Reading a minibinder interface on a DUF2383 domain-containing protein

The binder covers a mostly helical surface of its target, a DUF2383 domain-containing protein from Chitinophaga. Aromatic and aliphatic side chains share this surface with charged ones.

Target sequence: MQLNEKLLEALSDLVRINQDRVDGYKKAIELTEDTDLKALFQRMADESHTYIDQLNNVLLDGGGDVAQGSSVYGKLYRTWMNVKATFSGRDRQVLLSSCEYAEDATQRSYEEVLRSSTPMPYSVRELIANQKGALRGSHETVRTYRDLEKIPH

Starting binder, 65 residues: MPYIEIDDGVKMTAEDAERAIAAVQNGDDSYENPNTGELLDFSYPSQRYLVLFMLRILLKEIRAQ

Computed backbone of the complex, before any changes:
């Protein structure tokens, strides 16, 4: 089953975005001593590992190649996160705010693919939409963890 | 010479960041560091604004060292 080249490129972009997410949450794990955050961030990385596998299976079945590597944005984002951690004394809320920012970028990337006019089999569109929906839930979880101290007594 | 180490071990000086910013603003798809040969690939149009934002923040941090 041959997918068109624009769709193959878009799927490859989503693989790289998920690789950026894996690498970003692994970096976040290094930057915190809080065991609840380490567990949360590991679940987020595991989620994206699953999506990478699903997307690469579609790429291979569709006549493409396995996508590899992170993006330049991901490299710069991890650098920025490390710099902020250094100057904030590894503040929990600062770290979570960085992760929330990256979740926004992930959502925008998925939205752009789904808004594309490129022909897409229904099963591929459904996969991407399901991943986006689950990622939105993960984004809301990160936001909730960031905002836990906002409730007055 | 002040620098920040990028995720893959590449050292970025203020000059590197300035050249990369100019490359993104010129519409280039990549920047190759002429001294190290390292390549920054930003061919994905939807991410260009984010790359610019990150480079400008990092440049500010390098200059503050």
């Amino acid at each position: 089953m041959q997918l068109n080249e624009k769709l193959l490129e878009a799927l490859s972009d989503l693989v790289r975005i998920n690789q950026d997410r894996v690498d970003g949450y692994k970096k976040a794990i290094e930057l915190t001593e809080d065991t609840d955050l380490k567990a949360l961030f590991q679940r987020m990385a595991d989620e994206s590992h699953t999506y990478i596998d699903q997307l690469n299976n579609v790429l291979l079945d569709g006549g493409g190649d396995v996508a590899q590597g992170s993006s330049v944005y991901g490299k710069l984002y991890r650098t920025w996160m490390n710099v902020k951690a250094t100057f904030s004394g590894r503040d929990r809320q600062v770290l979570l705010s960085s992760c929330e920012y990256a979740e926004d970028a992930t959502q925008r990337s998925y939205e752009e693919v789904l808004r594309s006019s490129t022909p897409m089999p229904y099963s591929v569109r459904e996969l991407i939409a399901n991943q986006k929906g689950a990622l939105r839930g993960s984004h809301e979880t990160v936001r909730t963890y960031r905002d836990l101290e906002k409730i007055p007594h | 010479m002040p620098y920040i180490e990028i995720d893959d071990g590449v050292k970025m000086t203020a000059e590197d960041a300035e050249r990369a910013i100019a490359a993104v603003q010129n519409g280039d798809d990549s920047y190759e560091n002429p001294n190290t040969g390292e390549l920054l690939d930003f061919s994905y149009p939807s991410q260009r604004y984010l790359v610019l934002f990150m480079l400008r923040i990092l440049l500010k941090e390098i200059r503050a060292q």

At the outset, the binder's second helix lies along the target's Val72, Tyr73, Leu76 and Trp80, with strands and loops adding contacts around it. Each step edits the working design, meaning the best so far, and is compared with it. All structures and outcomes here are computed predictions, plausible but untested by experiment.

1. Is M54R predicted to be a favourable change for binding? No, unfavourable. The binder's Met54, in the second helix, nestles among the target's Tyr73, Leu76, Tyr77, Trp80 and Tyr101. With arginine, the model finds no reliable placement for the binder, probably because this hydrophobic pocket cannot compensate a buried charge. Methionine stays.

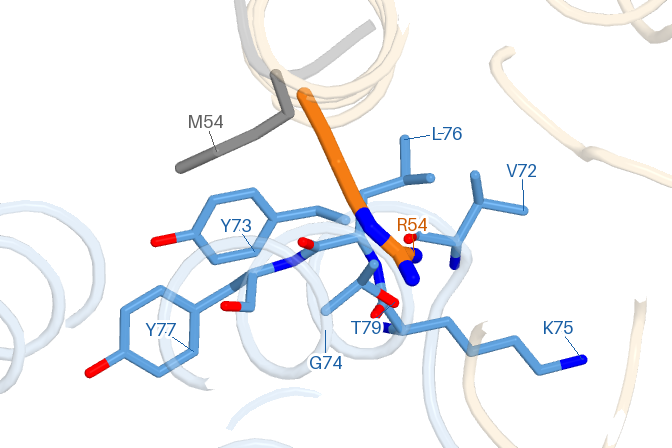
M54R laid onto the earlier pose near the target's Tyr73, Leu76 and Tyr77, with the old side chain gray, the new one orange and target residues blue. Each close-up shows one of several predicted models, with close polar atoms joined by dashes; the text counts only contacts that most of the models share.

2. Is the L40V variant expected to keep, gain or lose binding? It is likely to lose binding. Leu40, on the binder's fourth strand, rests against the target's Val72, whereas the valine variant has no dependable docked arrangement. The shorter side chain may fail to reach its partner, and it is not kept.

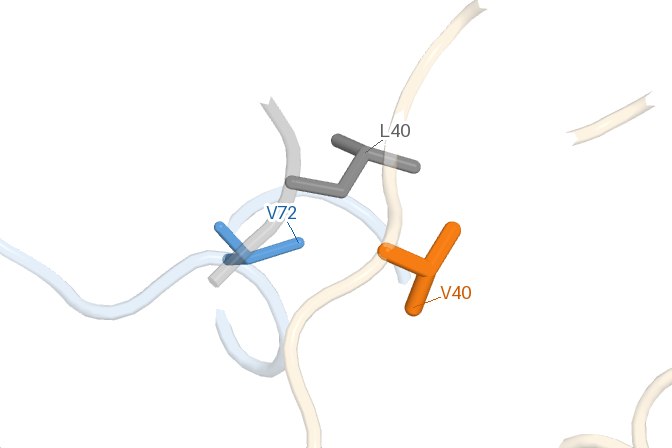
L40V beside the target's Val72.

3. How do V10A, L40W and Q47Y rate together? Highly beneficial to predicted binding. Gln47, in the binder's second helix, only grazes the target, but Tyr47 lies against Arg16, Ile17, Ser71 and Tyr73 and hydrogen-bonds to the Ile17 backbone. Trp40 keeps the contact with Val72, while position 10, on the second strand, has no lasting contact either way. The binder's Asp7 also gains a salt bridge to Lys27 and a backbone hydrogen bond with Thr79. Tyrosine's broad ring and hydroxyl offer an appealing explanation, though no edit is tested alone. All three enter the working design.

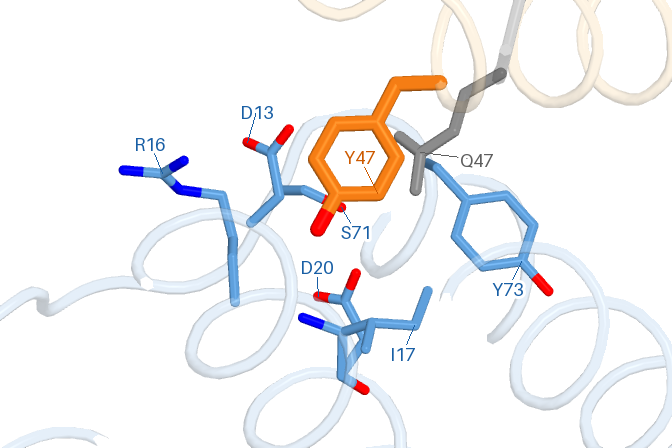
Q47Y among the target's Arg16, Ile17, Asp20, Ser71 and Tyr73.

4. If we make P45N, do we lose predicted affinity? No, it is roughly kept. Neither proline nor asparagine at this early position in the binder's second helix holds on to the target, and the loss of Asp7's packing against the target's Lys75 seems to matter little. The working design is unchanged.

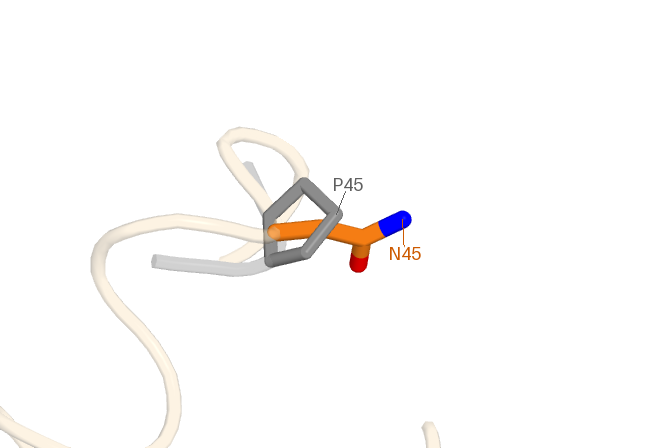
P45N, with no target residue close enough to draw.

5. Is modelled binding lower or higher after L50V? Much lower. Leu50, in the binder's second helix, touches the target's Tyr73, Tyr101 and Ala105, while valine reaches only Tyr73. The binder's Met54 also loses Tyr73, and Asp7 stops packing against Lys75. A short side chain branched close to the backbone probably fits this site poorly, so leucine remains.

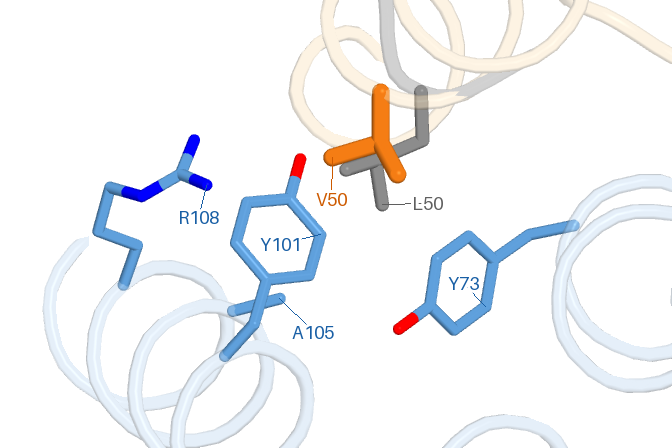
L50V facing the target's Tyr73, Tyr101, Ala105 and Arg108.

6. How does E5Q compare with the working design in predicted affinity? It outperforms it. Position 5, on the binder's first strand, only brushes the target's Thr79 before and after, but its neighbours rearrange around the target's Lys75. Ile6 gains packing and Asp8 a backbone hydrogen bond, replacing the packing of Asp7 and Asp8 and the Asp8 salt bridge. Removing a charge may help this acidic stretch settle, though the contacts give no clear cause. Gln5 is carried forward.

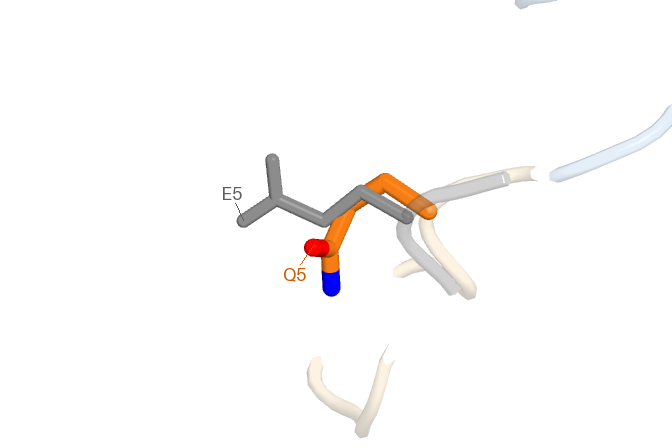
E5Q, with no target residue near enough to be shown.

7. Does the model count V51F as favourable for binding? No, strongly unfavourable. Val51, in the binder's second helix, fits against the target's Val72 and Tyr73. Phenylalanine meets Leu76 instead, and the whole binder shifts, losing the Asp7 salt bridge to Lys27 and the hold of Ile6 and Asp8 on Lys75. The ring appears too large for the space, and valine stays.

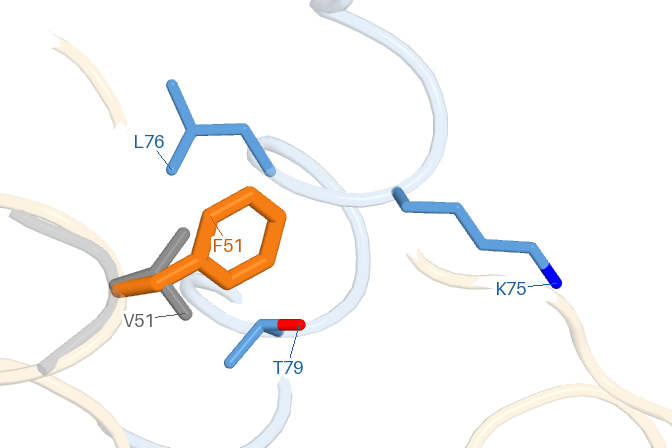
V51F near the target's Lys75, Leu76 and Thr79, with the old binder laid onto the new pose.

8. Should we expect F42K, Y44W and L55M together to keep, gain or lose binding? They are likely to lose a great deal. In a binder loop, Tyr44 packs against and hydrogen-bonds to the target's Arg16, and Phe42 skims Val72; neither replacement keeps a stable contact. In the second helix, Met55 gives up leucine's packing on Leu76 and merely grazes Thr79. The binder moves, and Ile6, Asp7 and Asp8 lose contacts too. Tryptophan lacks tyrosine's hydroxyl, which may contribute, but the blame cannot be divided. None is kept.

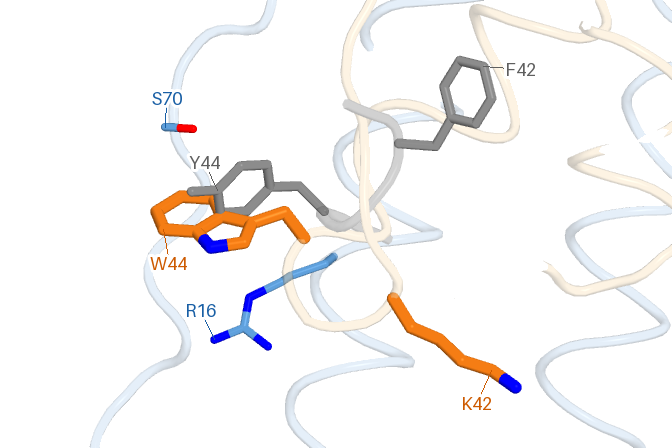
Y44W and F42K near the target's Arg16 and Ser70, with the old binder laid onto the new pose.

9. How does L50I rate for predicted binding? Very harmful. Isoleucine touches the target's Tyr73 and Ala105 just as leucine does, yet the binder's Tyr47 loses its hydrogen bonds to the Asp13 and Ile17 backbones, and Ile6 leaves Lys75. Like valine, isoleucine branches near the backbone, which may nudge the helix out of position. Leu50 is retained.

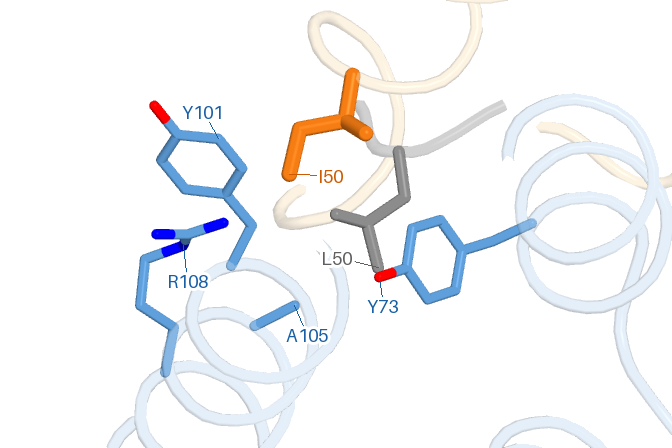
L50I with the target's Tyr73, Tyr101, Ala105 and Arg108.

10. Does L58I cost predicted affinity? Yes, it falls sharply. Leu58, further along the binder's second helix, spans the target's Leu76, Thr79 and Trp80, while isoleucine keeps only Leu76. The binder's Ile6 also leaves Lys75, and Asp8 trades its backbone hydrogen bond there for a salt bridge. The two side chains are equal in size, so shape probably decides the matter. Leucine stays.

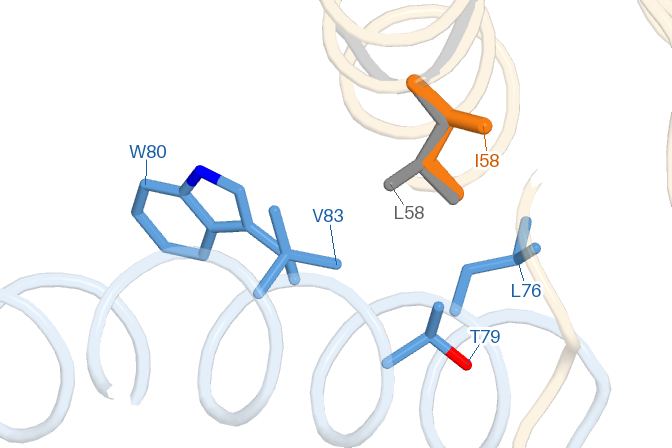
L58I against the target's Leu76, Thr79, Trp80 and Val83.

11. Is computed binding lower or higher with G9W? Far lower. Gly9, on the binder's second strand, lies just within reach of the target's Lys75, and with tryptophan no convincing complex emerges. The large ring may collide with the target, or the backbone may need glycine's flexibility. The edit is dropped.

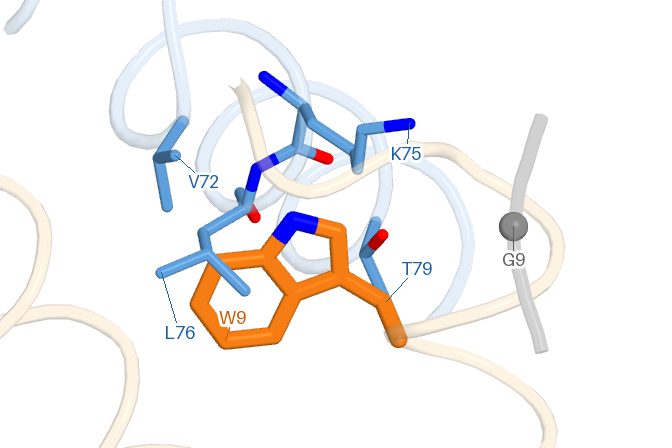
G9W laid onto the earlier pose beside the target's Val72, Lys75, Leu76 and Thr79.

12. How does a variant with I4M, F53L and M54L compare in expected affinity? It falls short of the working design. On the binder's first strand, Met4 adds the target's Thr79 to the existing Val83 contact. However, Phe53 and Met54 in the second helix both touch Tyr101, and neither leucine does, although Leu54 keeps the rest of its pocket. Tyr47 also loses its bonds to the target backbone, and Ile6 leaves Thr79. Methionine's reach may matter at 54, but the edits are not separated. All are set aside.

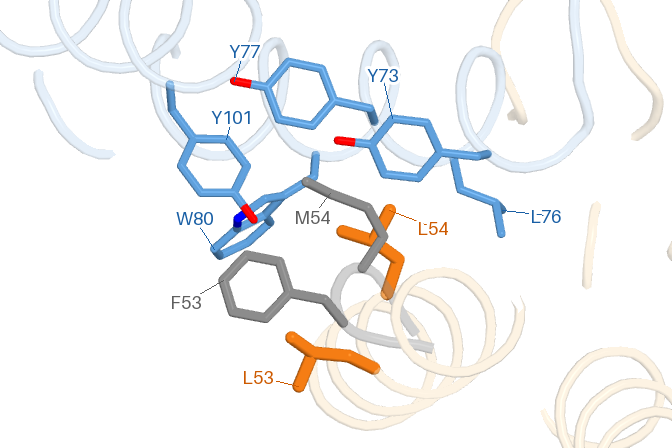
M54L and F53L among the target's Tyr73, Leu76, Tyr77, Trp80 and Tyr101.

13. Are E38H, Y49R and L50M predicted to favour binding? No, together they are strongly unfavourable. Glu38, on the binder's fourth strand, forms a salt bridge with the target's Lys75 that histidine loses. Tyr49, in the second helix, packs against and hydrogen-bonds to Arg108, whereas arginine makes no lasting contact, perhaps because like charges repel. Met50 keeps Tyr73 but loses Ala105. At Lys75, packing by Asp7 and Asp8 replaces the Ile6 contact and the Asp8 backbone bond. Any of these losses could matter, and the working design stands.

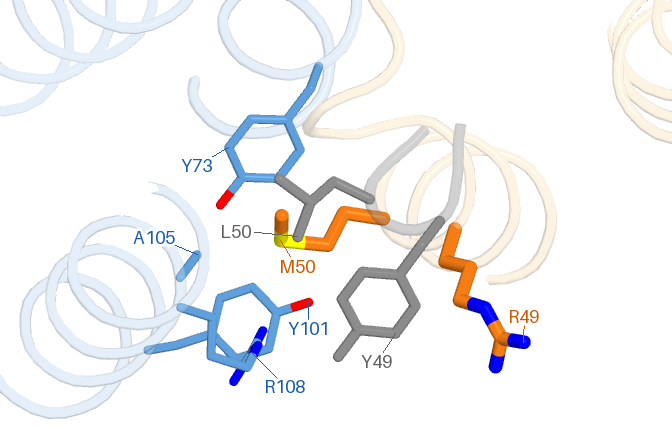
L50M and Y49R near the target's Tyr73, Tyr101, Ala105 and Arg108.

14. Is V51L expected to keep, gain or lose binding? It is likely to lose heavily. Leucine still touches the target's Val72 and Tyr73, but the hydrogen bonds from the binder's Asp8 to Lys75 and from Tyr47 to Asp13 disappear. Taken with phenylalanine, this suggests that extra bulk at 51 pushes other parts of the interface apart. Valine remains.

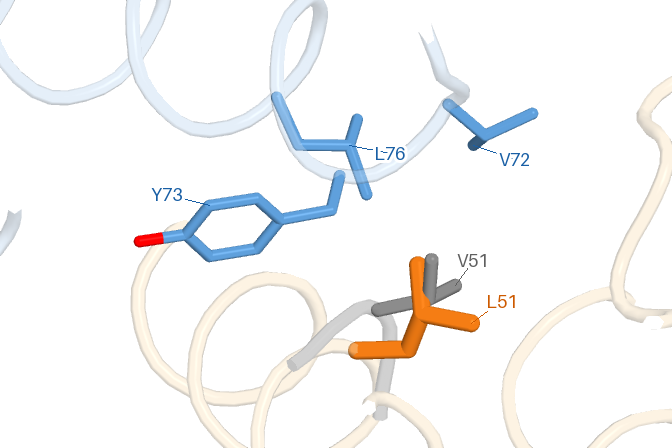
V51L beside the target's Val72, Tyr73 and Leu76.

15. How does F53S rate for modelled binding? Neutral, most likely. The binder's Phe53 leans on the target's Tyr101, which serine scarcely reaches. That contact appears dispensable, which hints that the loss in step 12 arises elsewhere. With no gain, the working design keeps phenylalanine.

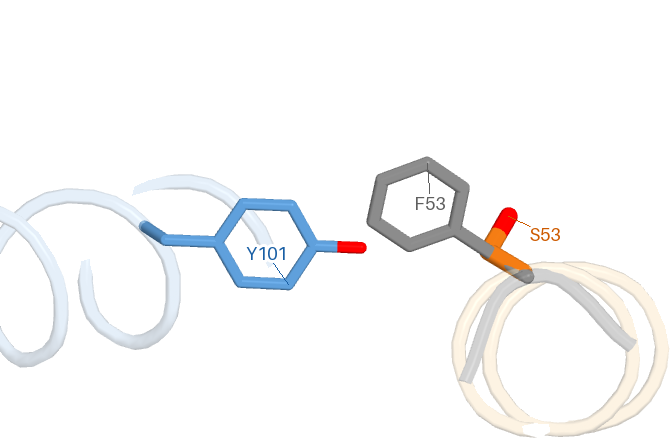
F53S beside the target's Tyr101.

16. If we make I4L, Q25E and P45N, do we lose predicted affinity? No, we gain it. Leu4 packs against the target's Val83 as isoleucine does, while position 25, in the binder's first helix, and position 45 have no persistent target contact before or after. The binder's Tyr47 gains a hydrogen bond to Asp20 and loses the one to the Asp13 backbone. P45N alone is neutral in step 4, but the contacts do not reveal which edit helps here. All three are carried forward.

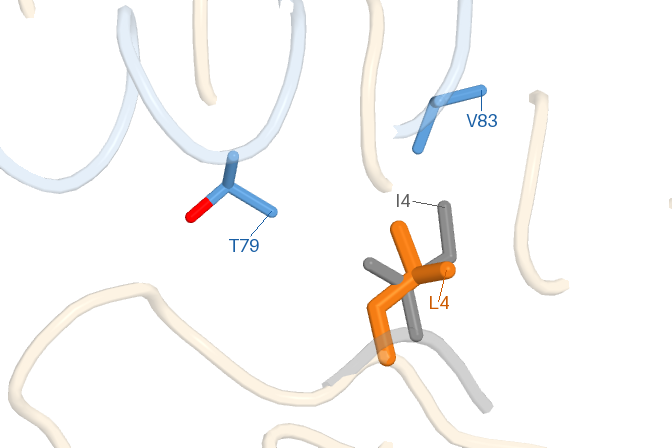
I4L near the target's Thr79 and Val83.

17. Is predicted binding lower or higher after E38N, L50I and L55V? Much lower. The binder's Asn38 loses the salt bridge to the target's Lys75, Val55 hardly reaches Leu76, and Ile50 keeps Tyr73 and Ala105. Asp8 gains packing and a salt bridge at Lys75, and Phe53 meets Trp80, but the Asp8 backbone bond and the Asp7 bridge to Lys27 vanish. L50I alone is very harmful in step 9 and could suffice to explain this. None is adopted.

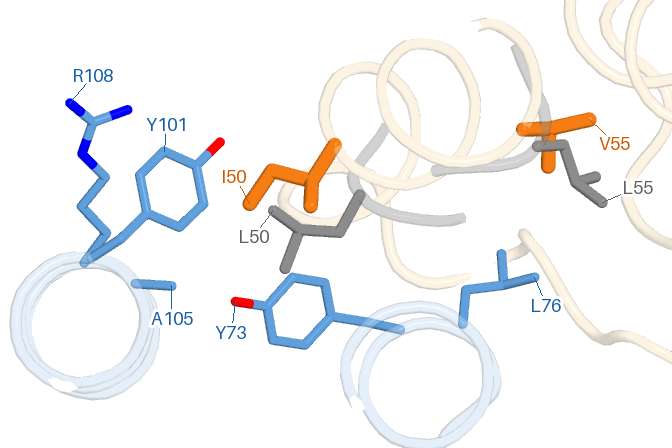
L50I and L55V with the target's Tyr73, Leu76, Tyr101, Ala105 and Arg108.

The best design overall comes from step 16 and carries I4L, E5Q, V10A, Q25E, L40W, P45N and Q47Y. It is predicted to bind far better than the start, with a confidently modelled interface.

Final binder: MPYLQIDDGAKMTAEDAERAIAAVENGDDSYENPNTGELWDFSYNSYRYLVLFMLRILLKEIRAQ

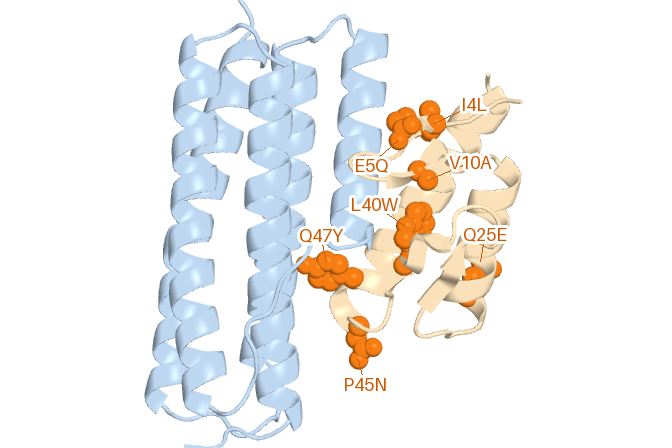
The final complex, with the target pale blue, the binder pale orange and side chains that differ from the start as orange spheres.

For this target, the predictions favour a closely fitted hydrophobic helix: leucine at binder position 50 against the target's Tyr73 and Ala105, a small valine at 51 against Val72 and Tyr73, methionine at 54 in the aromatic pocket, and leucine at 58 across Leu76, Thr79 and Trp80. Positions 45 and 53 are more forgiving.

Around that core, the favoured design has binder Tyr44 and Tyr47 combining packing with hydrogen bonds near the target's Arg16, Ile17 and Asp20, Trp40 and Leu55 covering Leu76, and the acidic Asp7 and Glu38 facing Lys27, Arg78 and Lys75. Support for these choices comes from contacts and combined edits, so it is less direct. Uncharged glutamine is preferred to glutamate at 5. The predictions argue against arginine at 54, valine at 40, branching near the backbone at 50 or 58, and added bulk at 9 or 51.